The surface this antibody Fv covers on its target, a thioesterase domain-containing protein from Actinomycetes, runs from the N-terminal helix across a short strand to a second helix and the loop after it. It mixes hydrophobic side chains with charged ones.

Target sequence: MWADDRASRDLGMEATTVEVDHAVVRMTVTDSMVNGHAIAHGGFIFTLADSAFALACNSRGQLTVAAGADVAFVTSARLGDVLVADARQRTTYGRSGITDVTVTRESDGAVVAEFRGRSRSLPPR

Starting Fv: VH: EVQLVQSGAEVKKPGSSVKVSCKASGGAFNLYAFSWVRQAPGQGLEWMGGIIYLYGTTNYAQKFQGRVTITADESTSTAYMELSSLRSEDTAVYYCARSVLLFGPTDFKSWGQGTLVTVSS VL: NFMLTQPHSVSESPGKTVTISCTRSSGSIGRDSAYWYQQRPGSAPTTVIYRDNKRPSGVPDRFSGSIDSSSNSASLTISGLKTEDEADYYCQSYDDSLDAVVFGGGTKLTVL

Backbone model:
Amino acid sequence: MWADDRASRDLGMEATTVEVDHAVVRMTVTDSMVNGHAIAHGGFIFTLADSAFALACNSRGQLTVAAGADVAFVTSARLGDVLVADARQRTTYGRSGITDVTVTRESDGAVVAEFRGRSRSLPPR
Amino acid sequence: EVQLVQSGAEVKKPGSSVKVSCKASGGAFNLYAFSWVRQAPGQGLEWMGGIIYLYGTTNYAQKFQGRVTITADESTSTAYMELSSLRSEDTAVYYCARSVLLFGPTDFKSWGQGTLVTVSS
Amino acid sequence: NFMLTQPHSVSESPGKTVTISCTRSSGSIGRDSAYWYQQRPGSAPTTVIYRDNKRPSGVPDRFSGSIDSSSNSASLTISGLKTEDEADYYCQSYDDSLDAVVFGGGTKLTVL
């Protein structure tokens, strides 16, 4: 598909680093992402981390999909926070890979979440 | 810093073909979509098509379908555009442009310097 | 399929503000995002606005973009005009029906 990714636009994600094994994605927490206490739902933080993970694990040219992930939510994020997901593919083994993503709040560097993704490359096309 | 460096100017005869290259540096080649945009003298920008190497897909503007072929070579980080059956109205500067695939293949983040192709008899 | 219509030319004095419009003939411009490119004579285009209203690093904050859904248009606004802003400006959007990128016809900005 050659259209802009409407989901990425609606969530306001922006890739600020796109390198082999390393991607950084930024997202501002908006009204649509928070509960009644202005705290971001963890699913949006997970989505941000997953997007950065996808960039990092696909960076080597083999189409690669998520096989599983763990996330630990360390600090809450609030309306207006700018979240930075720094994804780094740590290792590959066969068709599998492991990528770590640290999500921080830009204003003070606080760790919001730690994420580990397992990936699996698809057969060559 | 991401740079796109294109091959040099070419002079071609009607009926022949031209293949323009666009070498990318910086970033991860496979995470980008590459588009080709041309500009005839005194005219505006016209999208010709593009390639998403990771997915193995190409997309061509209807006007150029059947005459344009866009390819990429990951090992050299180079995208190519070949236009066949050249006519005088194909005289233009041909630009490559790059976008981040995951967030939108039409968000052109960087542009090559352009390649002048002159078609004359 | 649709067209993106821009004025052919605009002019304004240094220090003033100019707005360049980009009207989409069908479909919703707000759905498909709008992009703006600056092209100085003899040079490749460069991006000045992406995703409606965002500026790439290095683009001055006097450049701004907006969407007006009621007129189905995007606008590029340049405040504090400088002589180096004299260029051609192109808007861009995407045609879902043709699966193709569409550029506006371009606007020549003259800074007098």
């Amino acid at each position: 598909m050659w259209a802009d990714d409407r989901a990425s636009r609606d969530l306001g994600m922006e890739a600020t680093t796109v390198e082999v094994d390393h991607a950084v994605v930024r997202m501002t927490v908006t009204d649509s992402m928070v509960n009644g206490h202005a705290i971001a739902h963890g699913g949006f933080i997970f989505t941000l981390a997953d997007s950065a993970f996808a960039l990092a694990c696909n960076s080597r040219g083999q189409l690669t999909v998520a096989a599983g992930a763990d996330v630990a939510f360390v600090t809450s994020a609030r309306l207006g926070d700018v979240l930075v997901a720094d994804a780094r593919q740590r290792t590959t083994y066969g068709r599998s890979g492991i990528t770590d993503v640290t999500v921080t709040r830009e204003s003070d560097g606080a760790v919001v979440a730690e994420f580990r993704g397992r990936s699996r490359s698809l057969p060559p096309r | 810093e991401v740079q796109l460096v294109q091959s040099g100017a070419e002079v071609k005869k009607p009926g022949s073909s031209v293949k323009v290259s666009c070498k990318a540096s910086g970033g991860a080649f496979n995470l980008y979509a590459f588009s080709w945009v041309r500009q005839a003298p005194g005219q505006g920008l016209e999208w010709m098509g593009g390639i998403i190497y990771l997915y193995g897909t190409t997309n061509y503007a209807q006007k150029f379908q059947g005459r344009v072929t866009i390819t990429a070579d990951e090992s050299t980080s180079t995208a190519y555009m070949e236009l066949s059956s050249l006519r005088s109205e194909d005289t233009a500067v041909y630009y490559c442009a790059r976008s981040v695939l995951l967030f939108g293949p039409t968000d052109f983040k960087s542009w090559g310097q352009g390649t002048l192709v002159t078609v004359s008899s | 399929n649709f067209m993106l219509t821009q004025p052919h030319s605009v002019s304004e004095s240094p220090g003033k503000t100019v707005t360049i419009s980009c009207t989409r003939s069908s479909g919703s411009i707000g759905r498909d995002s709008a992009y703006w490119y600056q092209q100085r004579p003899g040079s490749a285009p460069t991006t000045v606005i992406y995703r409606d209203n965002k500026r790439p690093s290095g683009v001055p904050d006097r450049f701004s973009g907006s969407i007006d859904s009621s007129s189905n248009s995007a606008s590029l606004t340049i405040s504090g005009l400088k002589t180096e802003d004299e260029a051609d400006y192109y808007c861009q959007s995407y045609d879902d029906s043709l699966d193709a990128v569409v550029f506006g016809g371009g606007t020549k900005l003259t800074v007098l």

All structures here are computed, and every effect reflects how a predicted interface is rated, not a measurement. Numbering is sequential along each chain.

At the outset, the heavy-chain loops cover target V18, L55 and the stretch from N58 to L63, while the light-chain residues face target R6, R9 and E14. Both chains meet target W2. Each candidate is built on and compared with the reference, the best design so far.

The first swap, heavy-chain N59Y, replaces a CDR-H2 asparagine lying against target W2. Predicted affinity is essentially unchanged, and the reference stays. The tyrosine keeps that contact and hydrogen-bonds to the target M1 backbone, but light-chain S33 loses its bond to target R9, perhaps offsetting any gain.

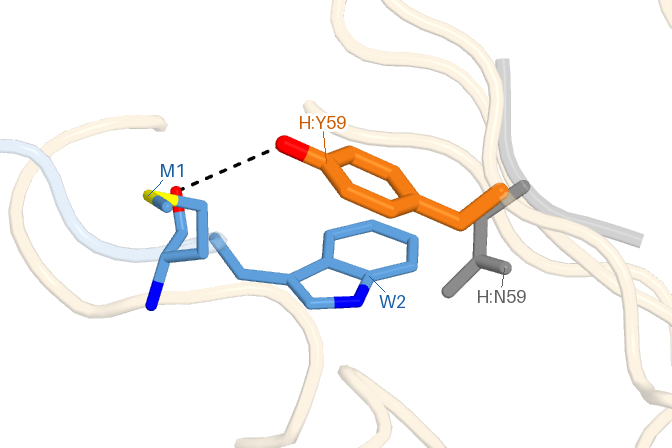
Heavy-chain N59Y beside target M1 and W2, with the old side chain gray, the new one orange and target residues blue. These views use one predicted model apiece and draw its polar contacts as dashes; the text goes by what most predictions agree on, which may be fewer bonds.

Light-chain Y94W changes a CDR-L3 tyrosine resting on target W2 and A3. Predicted affinity holds level, so the swap is left behind. Tryptophan touches the same residues, suggesting that the larger ring finds nothing more to cover.

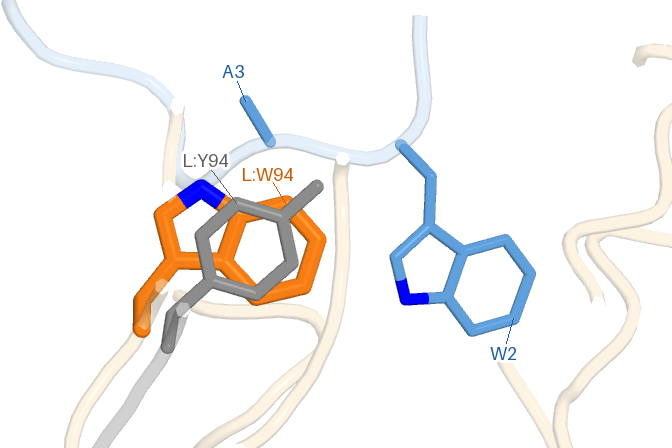
Light-chain Y94W with target W2 and A3.

Heavy-chain A28F alters a CDR-H1 alanine that sits against target E19 and V20 and forms a backbone-to-backbone hydrogen bond with target V18. Predicted affinity falls sharply, and the Fv can no longer be placed reliably. Where main chains approach this closely, there is probably no room for a phenyl ring.

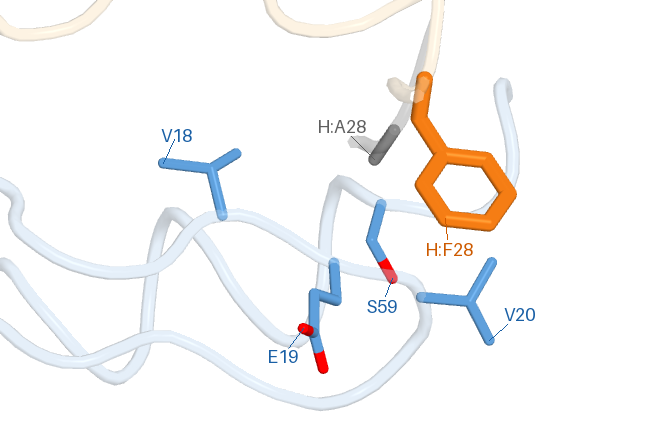
Heavy-chain A28F with target V18, E19, V20 and S59.

The next candidate pairs heavy-chain Y55F, in CDR-H2 against target L63, with light-chain Y94W, against target W2 and A3. Predicted affinity is about the same, and neither is kept. Both rings retain their partners, so the hydroxyl of heavy-chain Y55 looks dispensable in this reference.

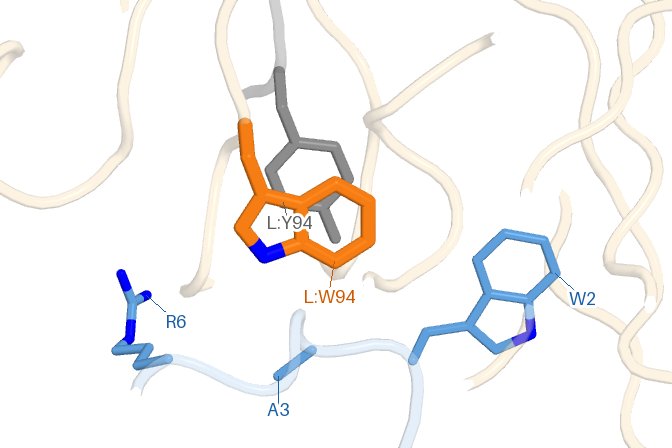
Light-chain Y94W with target W2, A3 and R6.

In heavy-chain A33V/L54N/F103L, the CDR-H1 alanine has no regular partner, the CDR-H2 leucine lies along target N58, G61, Q62 and L63, and the CDR-H3 phenylalanine contacts target S8, M13, A15, V25 and L55. Predicted affinity is far lower, with no dependable binding mode. Making the leucine polar while shrinking the phenylalanine plausibly weakens hydrophobic packing, though the effects cannot be separated.

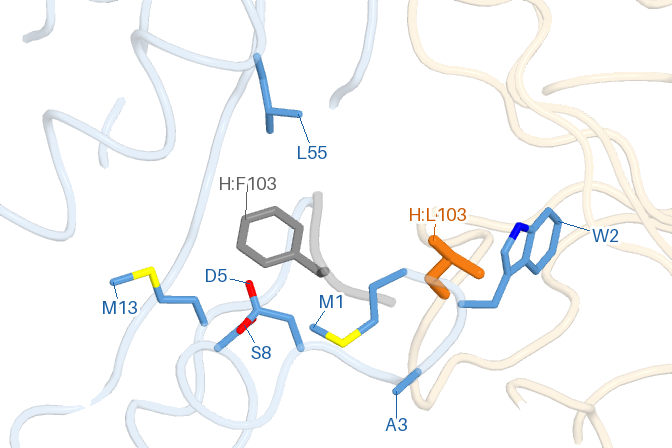
Heavy-chain F103L overlaid on the reference pose, near target W2, S8, M13 and L55.

Heavy-chain N59Y returns alongside light-chain D96S/D99N in CDR-L3. Heavy-chain N59 and light-chain D99 both touch target W2, the aspartate also bonding to its backbone, while light-chain D96 has no stable contact. Predicted affinity rises, and this becomes the reference. The tyrosine now bonds to the target W2 backbone, the new asparagine stays against that residue, and the serine grazes target R6. Since the tyrosine alone made no difference, the gain may come from removing the negative charges or from the combination.

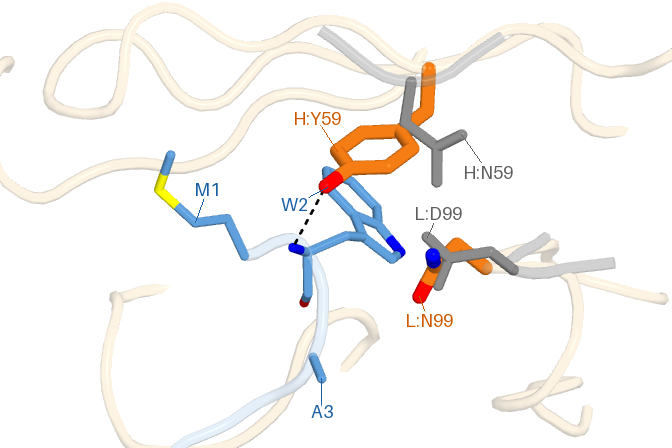
Light-chain D99N and heavy-chain N59Y with target M1, W2 and A3.

Heavy-chain F103R puts a charge in place of the ring lying among target S8, M13, A15, V25 and L55. Predicted affinity falls. The arginine gives up those contacts for a salt bridge with target E14, which apparently does not repay the lost hydrophobic burial.

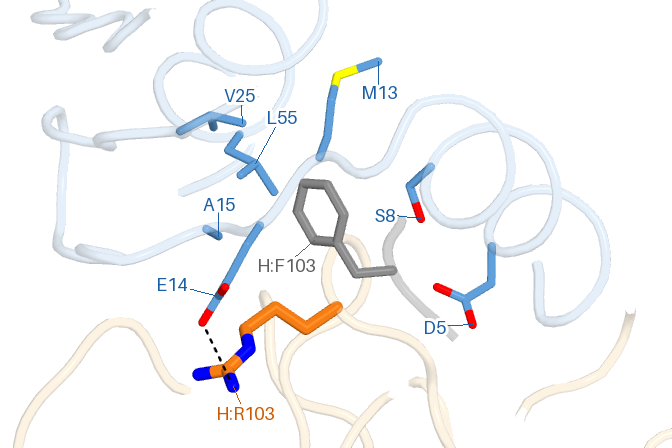
Heavy-chain F103R with target M13, E14, A15, V25 and L55.

Heavy-chain Y32L/G50D changes a CDR-H1 tyrosine that brushes target V18 and a CDR-H2 glycine just within reach of target W2. Predicted affinity is much lower. Neither new residue holds a contact, and heavy-chain A28 loses its packing against target V18. These small changes hardly explain the drop; an aspartate crowded into a glycine's space might disturb the loops.

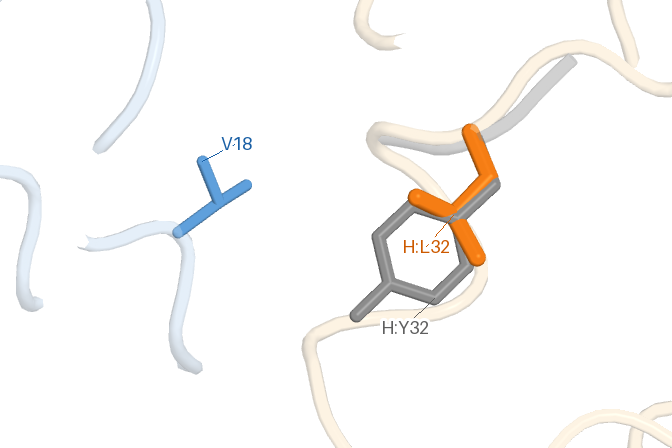
Heavy-chain Y32L with target V18.

Heavy-chain G27H/I52P comes with light-chain Y94N. The CDR-H1 glycine skims target V18 and E19, while the CDR-H2 isoleucine and the tyrosine flank target W2, the tyrosine hydrogen-bonding to it. There is a steep fall in predicted affinity, and no convincing complex emerges. Lost packing around the tryptophan could be responsible, as could backbone strain from losing glycine or adding proline.

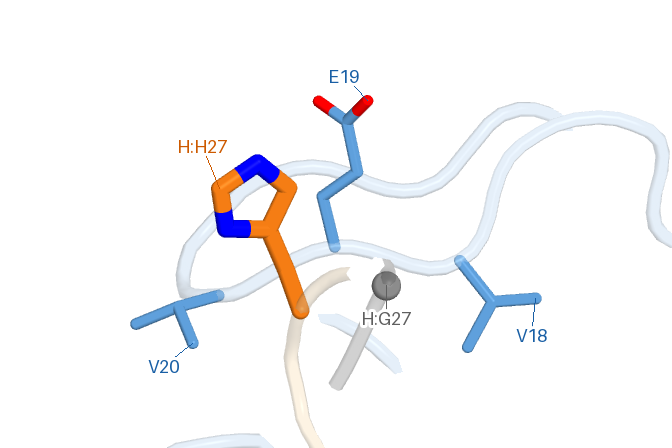
Heavy-chain G27H overlaid on the reference pose, near target V18, E19 and V20.

Heavy-chain L54F/Y55W enlarges two CDR-H2 neighbors: the leucine against target N58, G61, Q62 and L63, and the tyrosine that shares target L63. Predicted affinity is far lower, and the position of the Fv becomes uncertain. The two bigger side chains may be more than the space beside this target loop can hold, though either could be at fault.

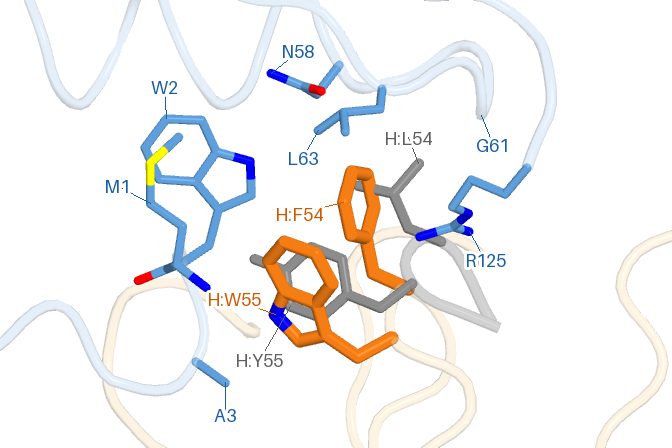
Heavy-chain L54F/Y55W with target W2, N58, G61 and L63.

Heavy-chain V100L lengthens a CDR-H3 side chain touching target V18. Predicted affinity is higher, and the swap joins the reference. Leucine keeps the same partner while other contacts shift: heavy-chain L31 now touches target W2, heavy-chain Y55 bonds to that tryptophan's backbone, and heavy-chain F103 leaves target V25 and L55. The longer side chain probably fits this hydrophobic patch better and lets the loops resettle.

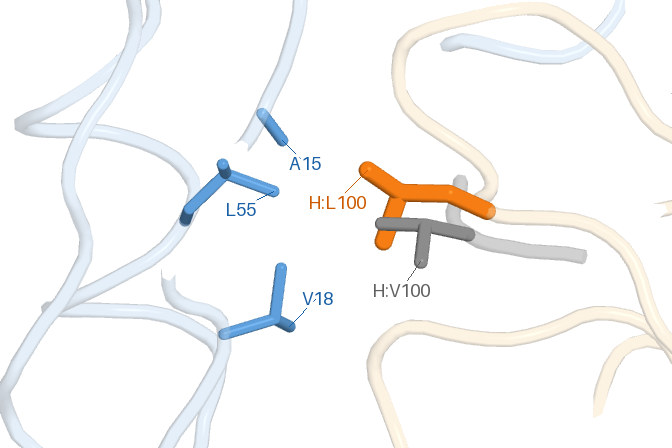
Heavy-chain V100L with target A15, V18 and L55.

Heavy-chain L31F/P105L is combined with light-chain Y50W. The CDR-H1 leucine sits among target W2, V18, L55, N58 and S59, the CDR-H3 proline just reaches target A3, and the framework tyrosine rests on target E14 and hydrogen-bonds to it. Predicted affinity falls a long way, leaving no trustworthy model of the complex. Crowding at the leucine's well-surrounded site is one plausible cause, and loss of the tyrosine hydroxyl is another.

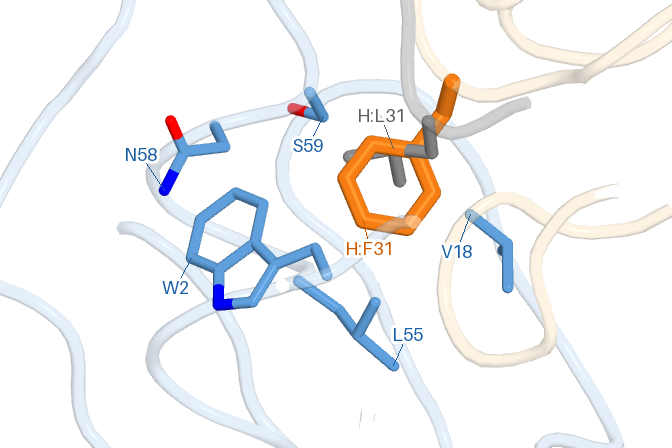
Heavy-chain L31F with target W2, V18, L55, N58 and S59.

Light-chain S33G/D52E trims a CDR-L1 serine that now only grazes target R9 and extends a CDR-L2 aspartate with no consistent partner. Predicted affinity rises, and both swaps are carried forward. The glutamate forms a salt bridge with target R9, while the glycine remains in slight contact with it. The extra methylene likely brings the carboxylate within reach, and removing the serine side chain may make room, but neither swap is tested alone.

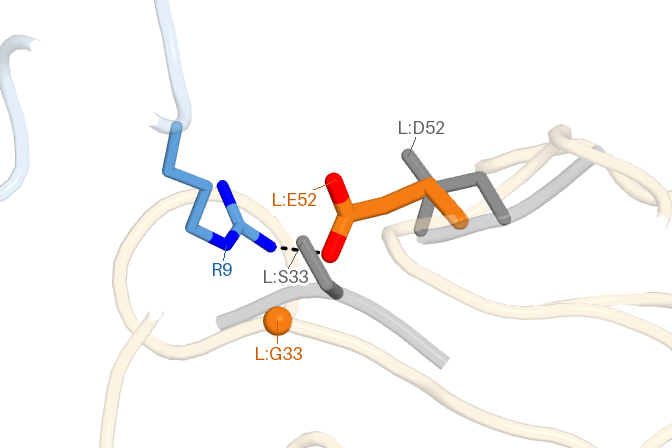
Light-chain S33G/D52E with target R9.

Heavy-chain L54M/P105S revisits the leucine along target N58, G61, Q62 and L63, and the proline, which now rests on target A3. The candidate's predicted affinity is much lower, and it settles into no clear binding mode. A flexible methionine may fit less snugly than branched leucine, or CDR-H3 may need the stiffness of proline.

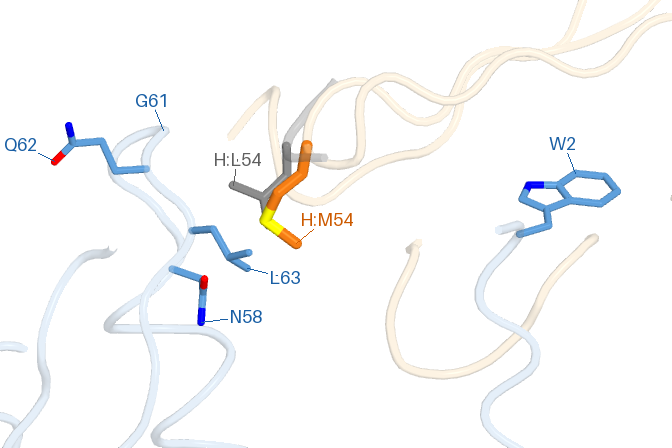
Heavy-chain L54M with target W2, N58, G61, Q62 and L63.

Heavy-chain Y53P and light-chain G30P put prolines into CDR-H2 and CDR-L1. The tyrosine has no lasting target contact, and the glycine only skims target R6. Predicted affinity hardly moves, so the reference stands. Neither proline engages the target, but polar contacts rearrange. Target R9 trades light-chain E52 for a salt bridge with heavy-chain D107 and a bond to the heavy-chain F103 backbone, and light-chain R31 pairs with target D10. These exchanges may roughly cancel.

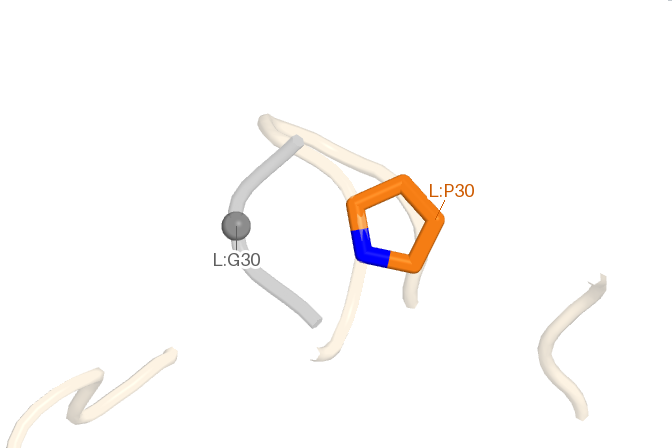
Light-chain G30P, with no target residue near enough to be drawn.

Heavy-chain L31Y is paired with light-chain Y35F, changing the leucine among target W2, V18, L55, N58 and S59 and a CDR-L1 tyrosine in marginal contact with target R9. Predicted affinity falls steeply, with no reliable placement of the Fv. Both candidates with a ring at heavy-chain position 31 fare badly, which suggests a site sized for leucine, although each carries other swaps.

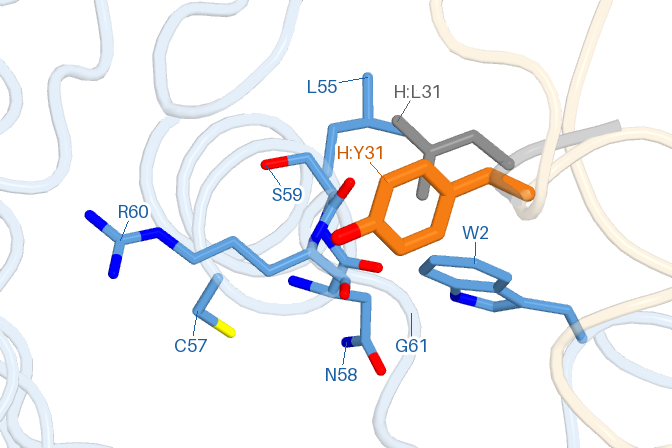
Heavy-chain L31Y overlaid on the reference pose, near target W2, L55, N58 and S59.

Heavy-chain Y32P/I52V comes with light-chain K54R. The tyrosine now lies against target V18, the isoleucine no longer holds a target contact, and the CDR-L2 lysine brushes target E14. Predicted affinity is far lower, and the complex is poorly defined. The proline is the likeliest suspect, since it removes a ring and constrains CDR-H1 while the other swaps are conservative, but its effect is not isolated.

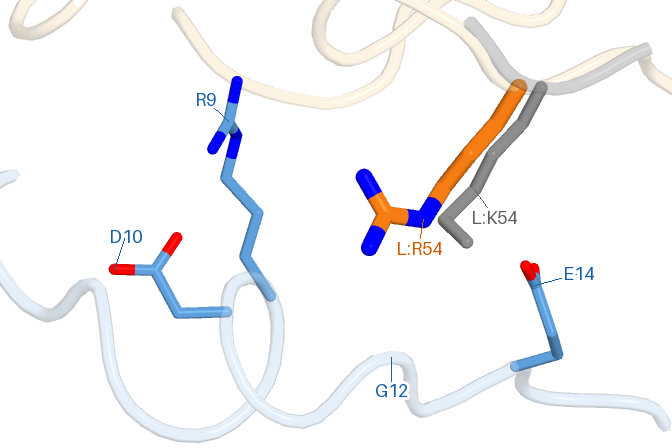
Light-chain K54R overlaid on the reference pose, near target R9, D10, G12 and E14.

The best design overall carries heavy-chain N59Y/V100L and light-chain S33G/D52E/D96S/D99N. Its predicted affinity is far higher than that of the starting Fv, and its interface is modelled with confidence.

Final Fv: VH: EVQLVQSGAEVKKPGSSVKVSCKASGGAFNLYAFSWVRQAPGQGLEWMGGIIYLYGTTYYAQKFQGRVTITADESTSTAYMELSSLRSEDTAVYYCARSLLLFGPTDFKSWGQGTLVTVSS VL: NFMLTQPHSVSESPGKTVTISCTRSSGSIGRDGAYWYQQRPGSAPTTVIYRENKRPSGVPDRFSGSIDSSSNSASLTISGLKTEDEADYYCQSYDSSLNAVVFGGGTKLTVL

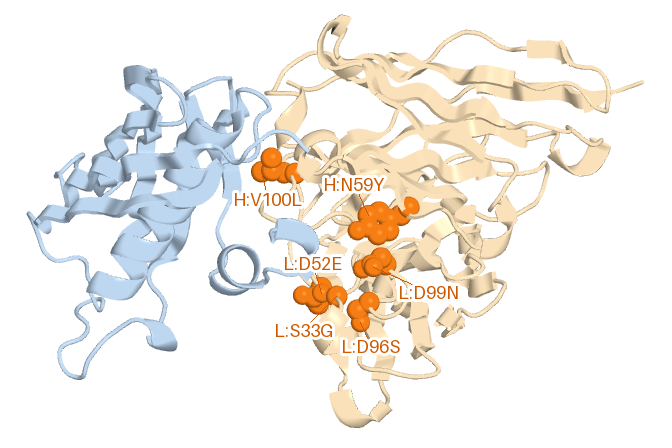
The whole final complex, with the target pale blue, the Fv pale orange and the side chains that differ from the start as orange spheres.

Against this target, the predictions favor a closely fitted hydrophobic center. Heavy-chain leucines at 31, 100 and 102 together cover target W2, V18 and L55, helped by heavy-chain Y32 and L101. Heavy-chain L54 and Y55 meet the loop around target L63, and the heavy-chain F103 ring lies against target M13 and A15. Heavy-chain position 28 appears to need a small side chain, so that its backbone can bond to target V18. On the polar side, the predictions favor a glutamate at light-chain 52 reaching target R9, with glycine at light-chain 33, while light-chain Y50 and R51 hold target E14. Neutral residues at light-chain 96 and 99 are favored in combination with heavy-chain Y59.

The clearest things to avoid are a bulky ring at heavy-chain 28 and arginine in place of heavy-chain F103. Aromatics at heavy-chain 31 and replacements of heavy-chain Y32, L54 or P105 also accompany large falls in predicted affinity, though always in the company of other swaps.